The starting design was a nanobody modelled against a helical patch of a DUF488 domain-containing protein. Its CDR3 lay across hydrophobic and acidic side chains, while CDR1, CDR2 and part of the framework rested along one helix.

Target sequence: MIKTKSIYDPAEESDGERILVSRFWPRGISKERLSISQWIRYLAPSKTLVQDWKAGGMTWAEYESRYSEEMTAYQEDIETLAKMSDSKTITLLCYESEGDPHCHRHLLKRMIEKKSV

Starting nanobody: QVKLEESGGGLVQAGRSLRLSCAASEHTGFNYTLGWFRQAPGKERESVAVISGSGSSTSYADSVKGRFTISRDNAKKTLYLQMNSLKPEDTAVYYCAARLGFFSPEWSWGQGTQVTVSS

Co-folded model of the target and the binder:
Amino acid sequence: MIKTKSIYDPAEESDGERILVSRFWPRGISKERLSISQWIRYLAPSKTLVQDWKAGGMTWAEYESRYSEEMTAYQEDIETLAKMSDSKTITLLCYESEGDPHCHRHLLKRMIEKKSV
Amino acid sequence: QVKLEESGGGLVQAGRSLRLSCAASEHTGFNYTLGWFRQAPGKERESVAVISGSGSSTSYADSVKGRFTISRDNAKKTLYLQMNSLKPEDTAVYYCAARLGFFSPEWSWGQGTQVTVSS
């Protein structure tokens, strides 16, 4: 099972394996507080993609397309996460608030779920 | 410790084909994840195609699907990229790359080979 969660929300036992997929460590959050099992930085969008998104003028559909293109190199990693998710819960963590749909953790979740089917 | 050496680049007319090769000099088992990346002038390096250690799983950038085919010969420790129906936008330096394991952040890179597609 794949969950997505903001790093700012409390860790729960139901989160299972907590995996940080941000490029940088969250400022002001201790390792104890974040309680992650892995930090996989290269599943985060590139700096360029983030900059282009923040600059405006990019649609979310374009962001999705570019993020998917960037993940071409890491399909084996995504397949490995899919296999892990068949036996345990995996929670993907990133900065954006729980209600924010504009975060790569949601795109990555869908990519993993496609490999599990 | 993997050393990668690309060959097969050159100047080619649009609509034609090229085949790139990459020799991997490594004495241990050849089970790395391998890939082709490219970098056009003034642009970031992007992934083109990636193949698993066993050769059973491949992934392609959307811009090359149906035109490019990645393959590997583990006995010869060689990676290939068959590039068909080339377009001017495929013009770039093409890099062979190897990755030693899951969740490893680093790729080992070759020196690159220039592919130029004229209209």

Numbering runs sequentially along each chain, without an antibody numbering scheme. All structures and changes in binding here came from computation, not measurement.

In CDR3, Arg99 formed a salt bridge with target Asp77, Phe103 lay against target Ile40, Asp77, Thr80 and Leu81, and Pro105 and Trp107 met target Tyr42 and Tyr74, respectively. Each mutant was built on and compared with the best design so far, called the parent.

The predicted effect of p.Ile51Val on binding was neutral. Neither side chain at this CDR2 position kept a steady hold on the target. Binder Arg99 lost a hydrogen bond to target Tyr42 at no evident cost, and the parent stayed.

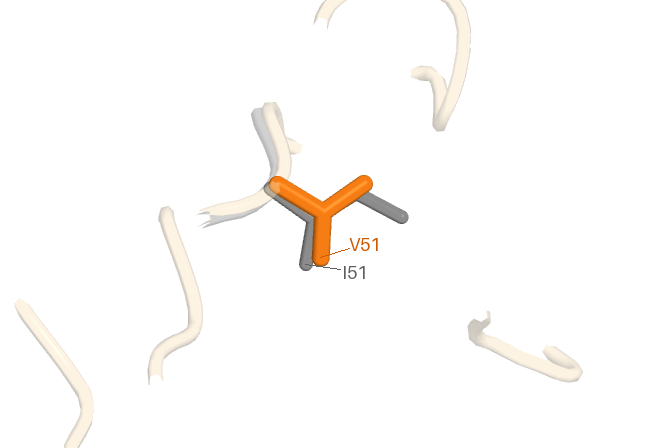
The p.Ile51Val site, with no target residue near enough to draw; close-ups show old side chains in gray, new ones in orange and target residues in blue. Here and below, any dashes link polar atoms that lie close in one sampled model; the description keeps to bonds found in a majority of the models.

The binder with p.Thr33Arg was predicted to underperform the parent. Thr33, in CDR1, had hydrogen-bonded to target Glu76, and the mutant could not be placed reliably. Arginine might seem a natural partner for glutamate, but it may have been too long for this spot.

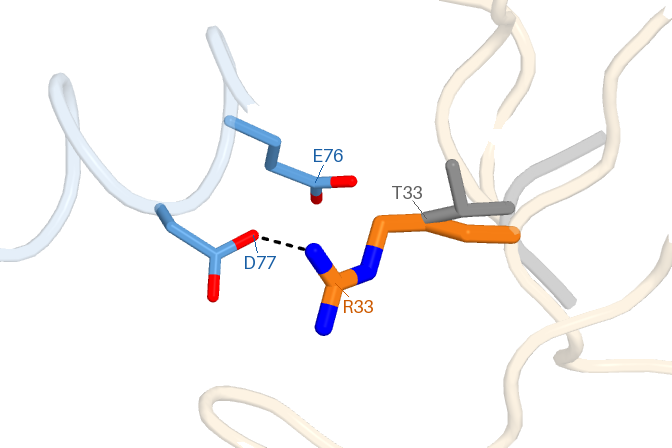
The p.Thr33Arg replacement beside target Glu76 and Asp77.

Set against the parent, p.Pro105Asp fell far behind in predicted binding. The proline had rested on target Tyr42, and no dependable pose emerged without it. Aspartate probably sacrificed both a nonpolar contact and a restraint on CDR3's shape.

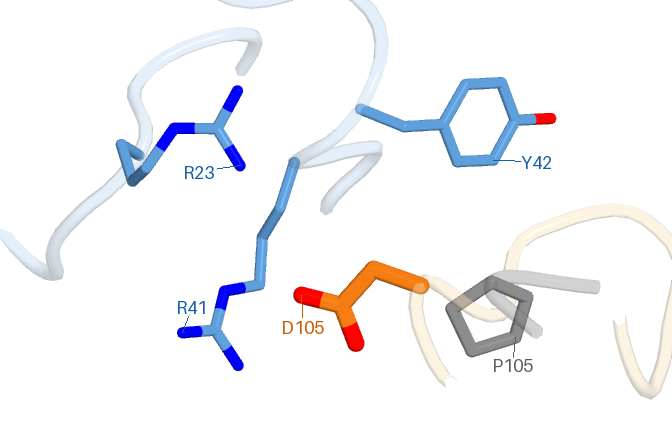
The p.Pro105Asp replacement with target Arg23, Arg41 and Tyr42.

For p.Trp107Thr, the computed effect on binding was strongly unfavorable. Tryptophan had both packed against and hydrogen-bonded to target Tyr74. The mutant's placement was uncertain, but threonine presumably lacked the reach and surface to do either job.

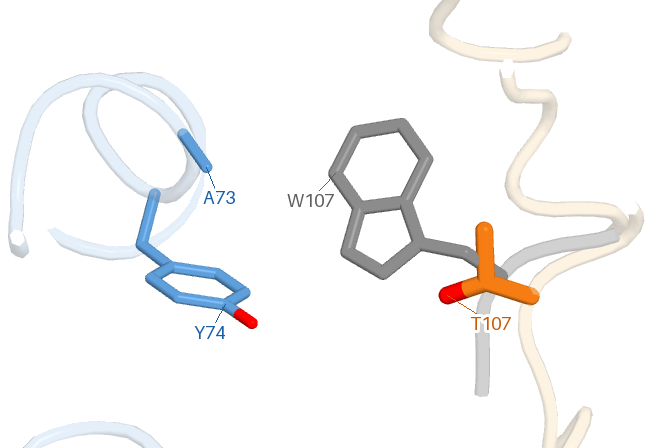
The p.Trp107Thr replacement laid onto the parent's pose, near target Ala73 and Tyr74.

The mutant carrying p.Phe103Leu was predicted to outbind the parent by a wide margin. Leucine kept the backbone hydrogen bond to target Tyr42 and the contact with Ile40, added Gln38, and left Asp77, Thr80 and Leu81. Meanwhile, binder Phe102 gained contacts with target Ile40, Asp77 and Thr80. The smaller side chain apparently made room for its neighbor, and this became the parent.

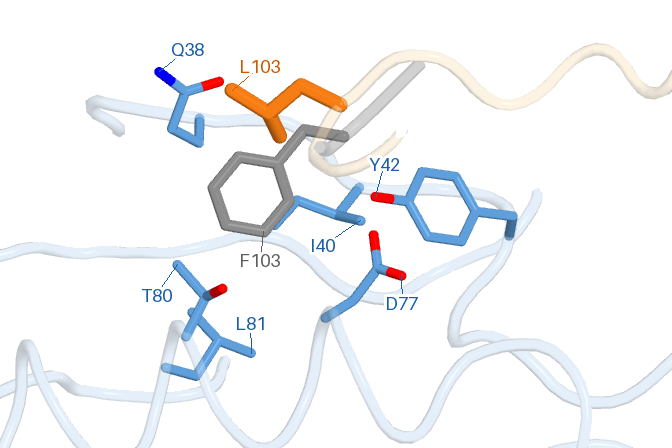
The p.Phe103Leu replacement among target Gln38, Ile40, Tyr42, Asp77, Thr80 and Leu81.

Taken together, p.Ile51Val and p.Phe102Trp outperformed the parent in the prediction. Trp102 covered the same target residues as phenylalanine had (Ile40, Asp77, Thr80, Leu81 and Met84), perhaps more fully with its larger ring. Val51 made no steady contact and had been neutral earlier, so tryptophan was the likelier contributor, though it was never tried alone. Both were carried forward.

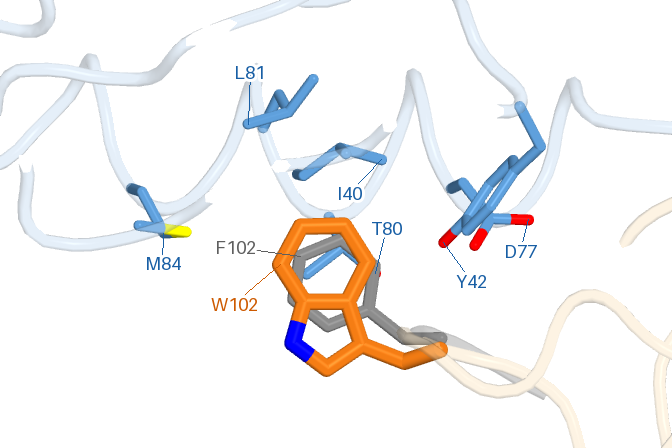
The p.Phe102Trp replacement with target Ile40, Tyr42, Asp77, Thr80, Leu81 and Met84.

The pairing of p.Val50Ile and p.Thr58Ala came out as strongly unfavorable for modelled binding. In CDR2, Val50 had sat against target Ala73, whereas Thr58 had no lasting contact. The mutant gave no trustworthy pose. Crowding at position 50 was plausible, but this pair could not separate the two effects.

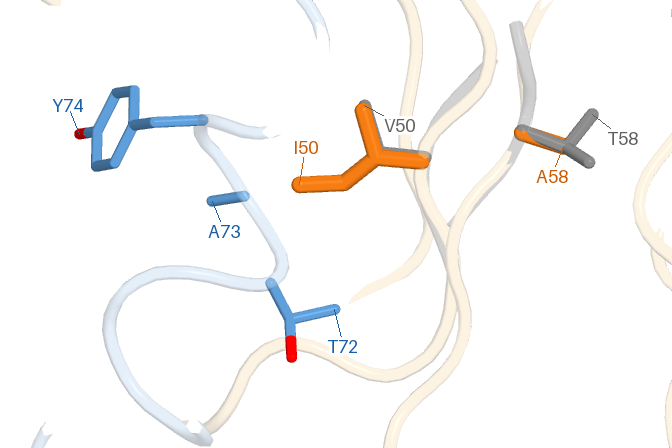
The p.Val50Ile and p.Thr58Ala replacements laid onto the parent's pose, with target Thr72, Ala73 and Tyr74.

A binder with p.Val50Leu and p.Ser52Gly was expected to bind far less well than the parent, and its position on the target was unresolved. Leucine put more bulk where valine had met target Ala73, while glycine removed the side chain that had touched target Glu76. Either could have hurt.

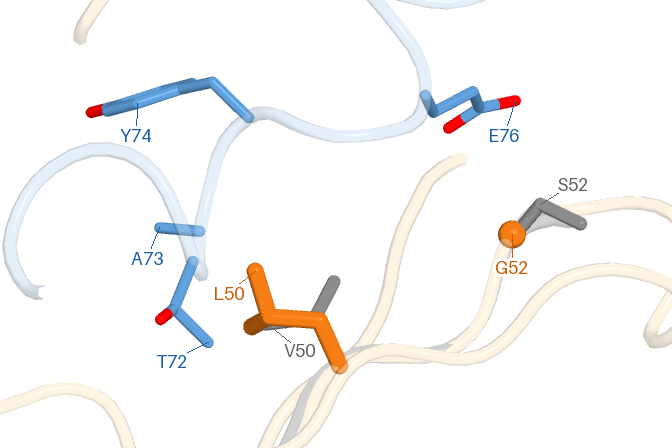
The p.Val50Leu and p.Ser52Gly replacements laid onto the parent's pose, with target Thr72, Ala73, Tyr74 and Glu76.

On its own, p.Val50Ile trailed the parent badly in predicted binding, again without a reliable pose. One added methylene group was therefore enough for a large loss. Since alanine projects so little, the helix at target Ala73 probably lay too close to admit anything larger than valine.

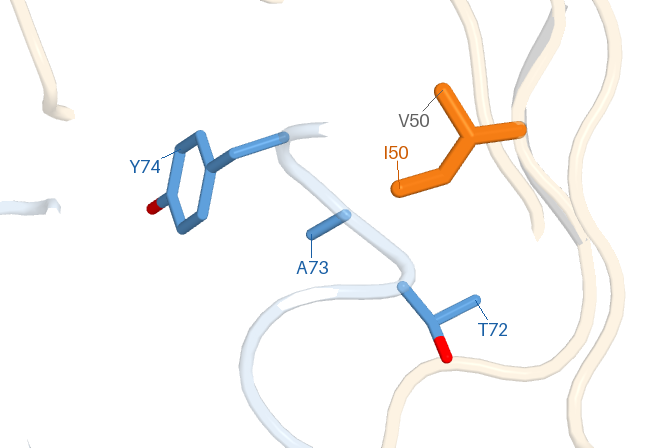
The p.Val50Ile replacement laid onto the parent's pose, facing target Thr72, Ala73 and Tyr74.

The calculated effect of p.Asn31Lys on binding was sharply negative. Neither residue at this CDR1 position held a steady contact, yet the pose shifted. Binder Thr33 picked up packing and a backbone hydrogen bond at target Ala73, and Val50 reached target Thr72. Framework Glu44 lost target Thr48, and Ser47 lost Thr72. These exchanges did not clearly explain so large a drop.

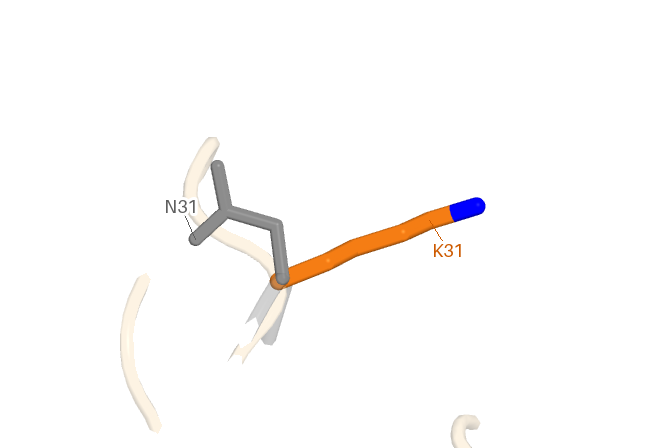
The p.Asn31Lys site with the parent laid onto the new pose and no target residue near enough to draw.

With p.Ser59Asn, the binder was predicted to fall short of the parent. Asparagine kept this CDR2 position's contact with target Gln75 but lost serine's hydrogen bond to the backbone of Thr72, and binder Ser47 also left Thr72. The short hydroxyl seemed better suited to that backbone than a longer amide.

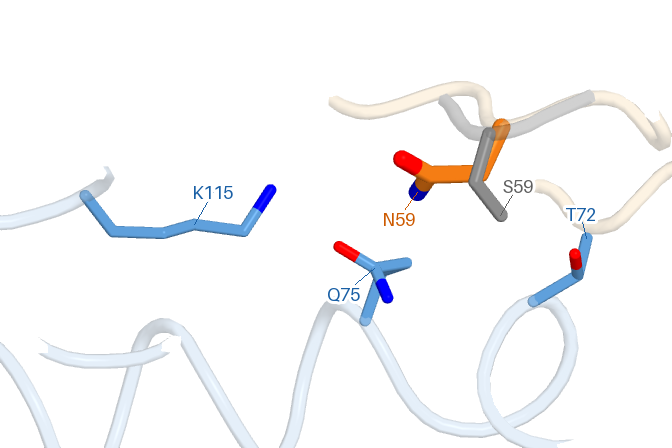
The p.Ser59Asn replacement near target Thr72, Gln75 and Lys115.

Compared with the parent, p.Pro105Gln did far worse in modelled binding and could not be placed with confidence. Glutamine is uncharged, so aspartate's charge was unlikely to be the whole problem earlier. Both results suggested that the proline ring mattered, for contact with target Tyr42, for loop shape, or both.

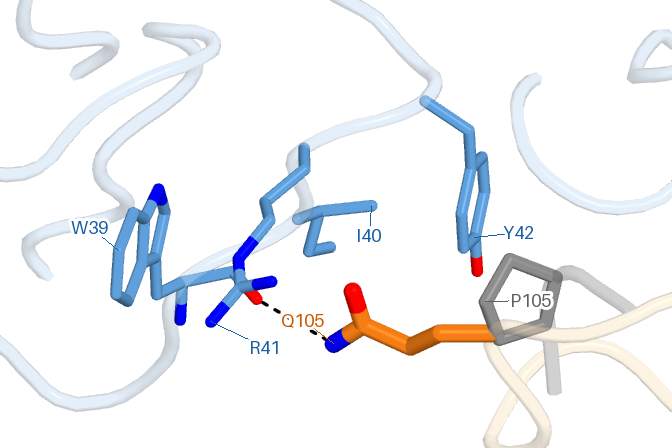
The p.Pro105Gln replacement with target Trp39, Ile40, Arg41 and Tyr42.

For p.Arg99Gln, the predicted effect on binding was heavily unfavorable, with no convincing pose. Arginine had lain along target Tyr74 while pairing with Asp77. Shorter and neutral, glutamine could not form that salt bridge, which likely helped anchor CDR3.

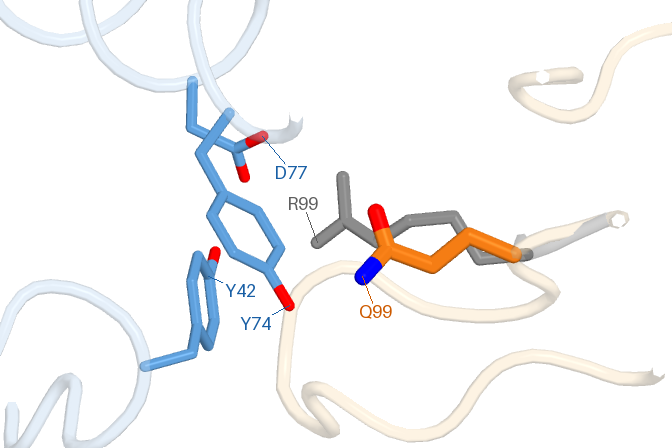
The p.Arg99Gln replacement laid onto the parent's pose, with target Tyr42, Tyr74 and Asp77.

The binder combining p.Asn31Lys, p.Thr33Ala and p.Thr58Ala was predicted to outbind the parent. The pose shifted, and Ala33 settled against target Ala73 in place of threonine's hydrogen bond to Glu76. Lys31 only grazed target Glu76, as Ala58 did Thr72. Binder Tyr32, Val50 and Ser52 gained contacts with target Glu76, Thr72 and Gln75, respectively, while the framework contacts from Glu44 to Thr48 and Ser47 to Thr72 disappeared.

Lys31 alone had done badly, so its effect depended on context. A smaller residue 33 may have let the shifted binder sit closer, but no single replacement could be credited. All three entered the new parent.

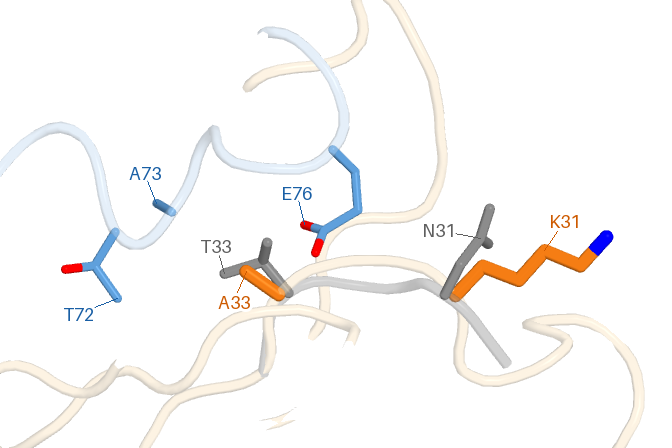
The p.Thr33Ala and p.Asn31Lys replacements near target Thr72, Ala73 and Glu76, with the previous parent laid onto the new pose.

As a set, p.Lys31Asn, p.Ala33Met and p.Gly53Asp ranked far below the parent in predicted binding, and the pose was uncertain. Methionine may have crowded target Ala73. Aspartate brought a negative charge to where the Gly53 backbone had hydrogen-bonded to target Glu76, and the reversion at 31 removed a positive charge nearby. Their separate costs were unknown.

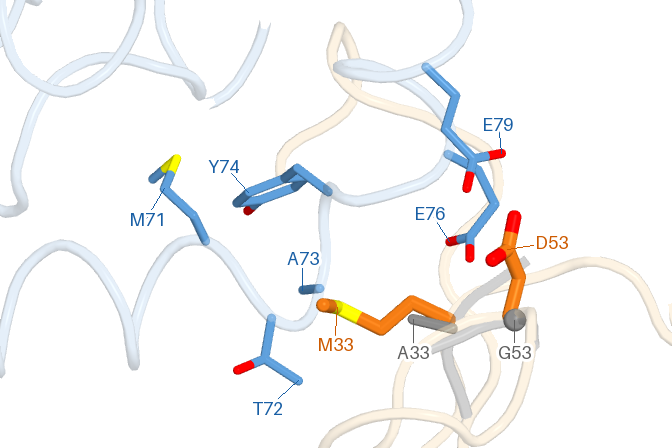
The p.Ala33Met and p.Gly53Asp replacements laid onto the parent's pose, with target Met71, Thr72, Ala73, Tyr74, Glu76 and Glu79.

The joint effect of p.Tyr32His, p.Val51Ile and p.Pro105Ser on computed binding was very unfavorable, leaving no dependable pose. Tyr32 had leaned on target Glu76, Val51 had just brushed Thr72, and Pro105 had met Tyr42. Given the earlier results at 105, losing proline was the leading suspect, though the others could have contributed.

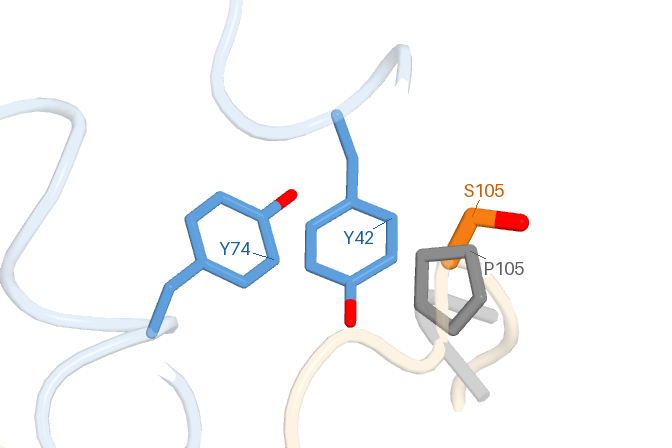
The p.Pro105Ser replacement laid onto the parent's pose, beside target Tyr42 and Tyr74.

The binder with p.Ser57Tyr was predicted to roughly match the parent. Serine had only skimmed target Thr72, while tyrosine lay against Gln75. This edge of CDR2 apparently had room for a ring without rewarding it, and the parent was retained.

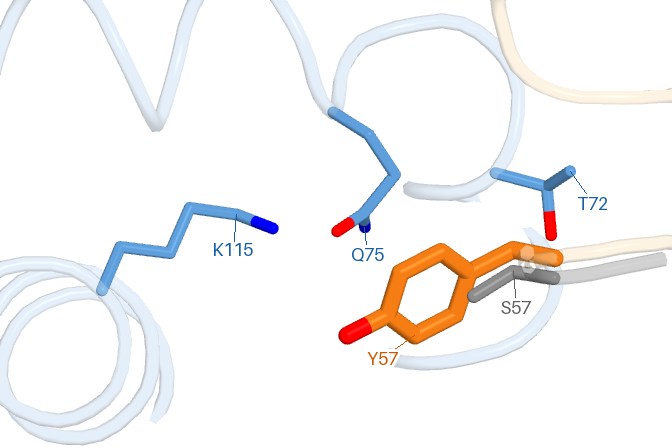
The p.Ser57Tyr replacement near target Thr72, Gln75 and Lys115.

Against the parent, p.Ala33Lys with p.Trp102Asn lost a great deal of predicted binding and gave no reliable placement. Lysine put a long chain where alanine had met target Ala73, and asparagine removed the broad ring covering target Asp77, Thr80 and Leu81. Crowding and lost packing were both plausible causes.

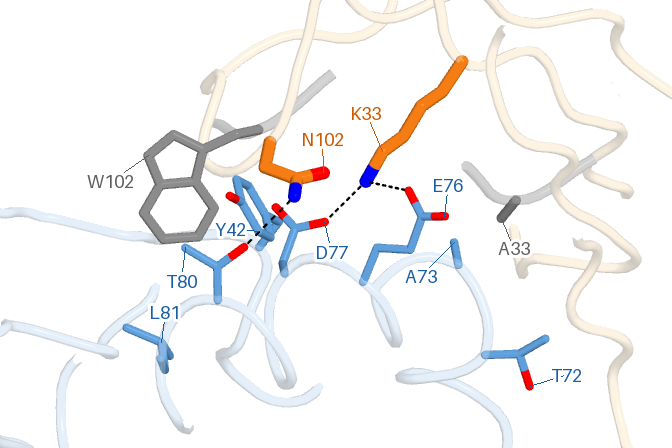
The p.Trp102Asn and p.Ala33Lys replacements with target Tyr42, Thr72, Ala73, Glu76, Asp77, Thr80 and Leu81.

The best design overall carried p.Asn31Lys, p.Thr33Ala, p.Ile51Val, p.Thr58Ala, p.Phe102Trp and p.Phe103Leu. It was predicted to bind far better than the starting nanobody, with a confidently modelled interface.

Final nanobody: QVKLEESGGGLVQAGRSLRLSCAASEHTGFKYALGWFRQAPGKERESVAVVSGSGSSASYADSVKGRFTISRDNAKKTLYLQMNSLKPEDTAVYYCAARLGWLSPEWSWGQGTQVTVSS

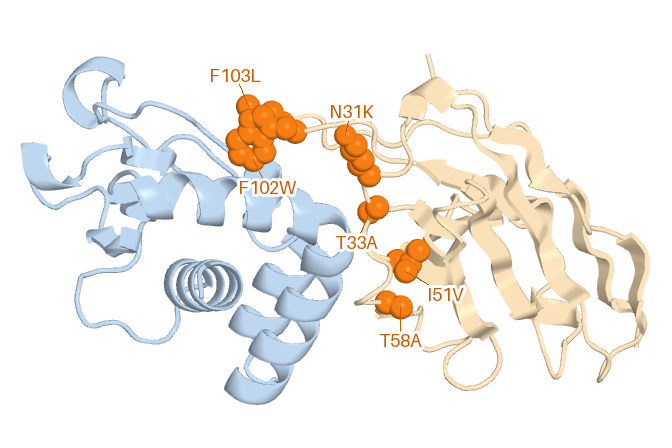
The final complex, with the target in pale blue, the binder in pale orange and side chains differing from the start as orange spheres.

For this target, the predictions favored an interface anchored by CDR3. That meant a large aromatic at binder position 102 over target Asp77, Thr80 and Leu81, and the smaller leucine at 103 against Ile40, with its backbone bonded to Tyr42. They also favored keeping Arg99 for target Asp77 and Tyr74, Pro105 against Tyr42, and Trp107 beside Ala73 and Tyr74.

Along the target helix, the models preferred compact binder residues: Ala33 (as part of its combination) and Val50 facing Ala73, and serine over asparagine at 59. Binder Tyr32 and the Gly53 backbone met target Glu76, and framework Lys65 paired with Glu69, though none was tested alone. The changes to avoid, on these predictions, were long side chains at 33, extra bulk at 50, polar substitutes for Pro105, and loss of the arginine at 99 or the large ring at 107.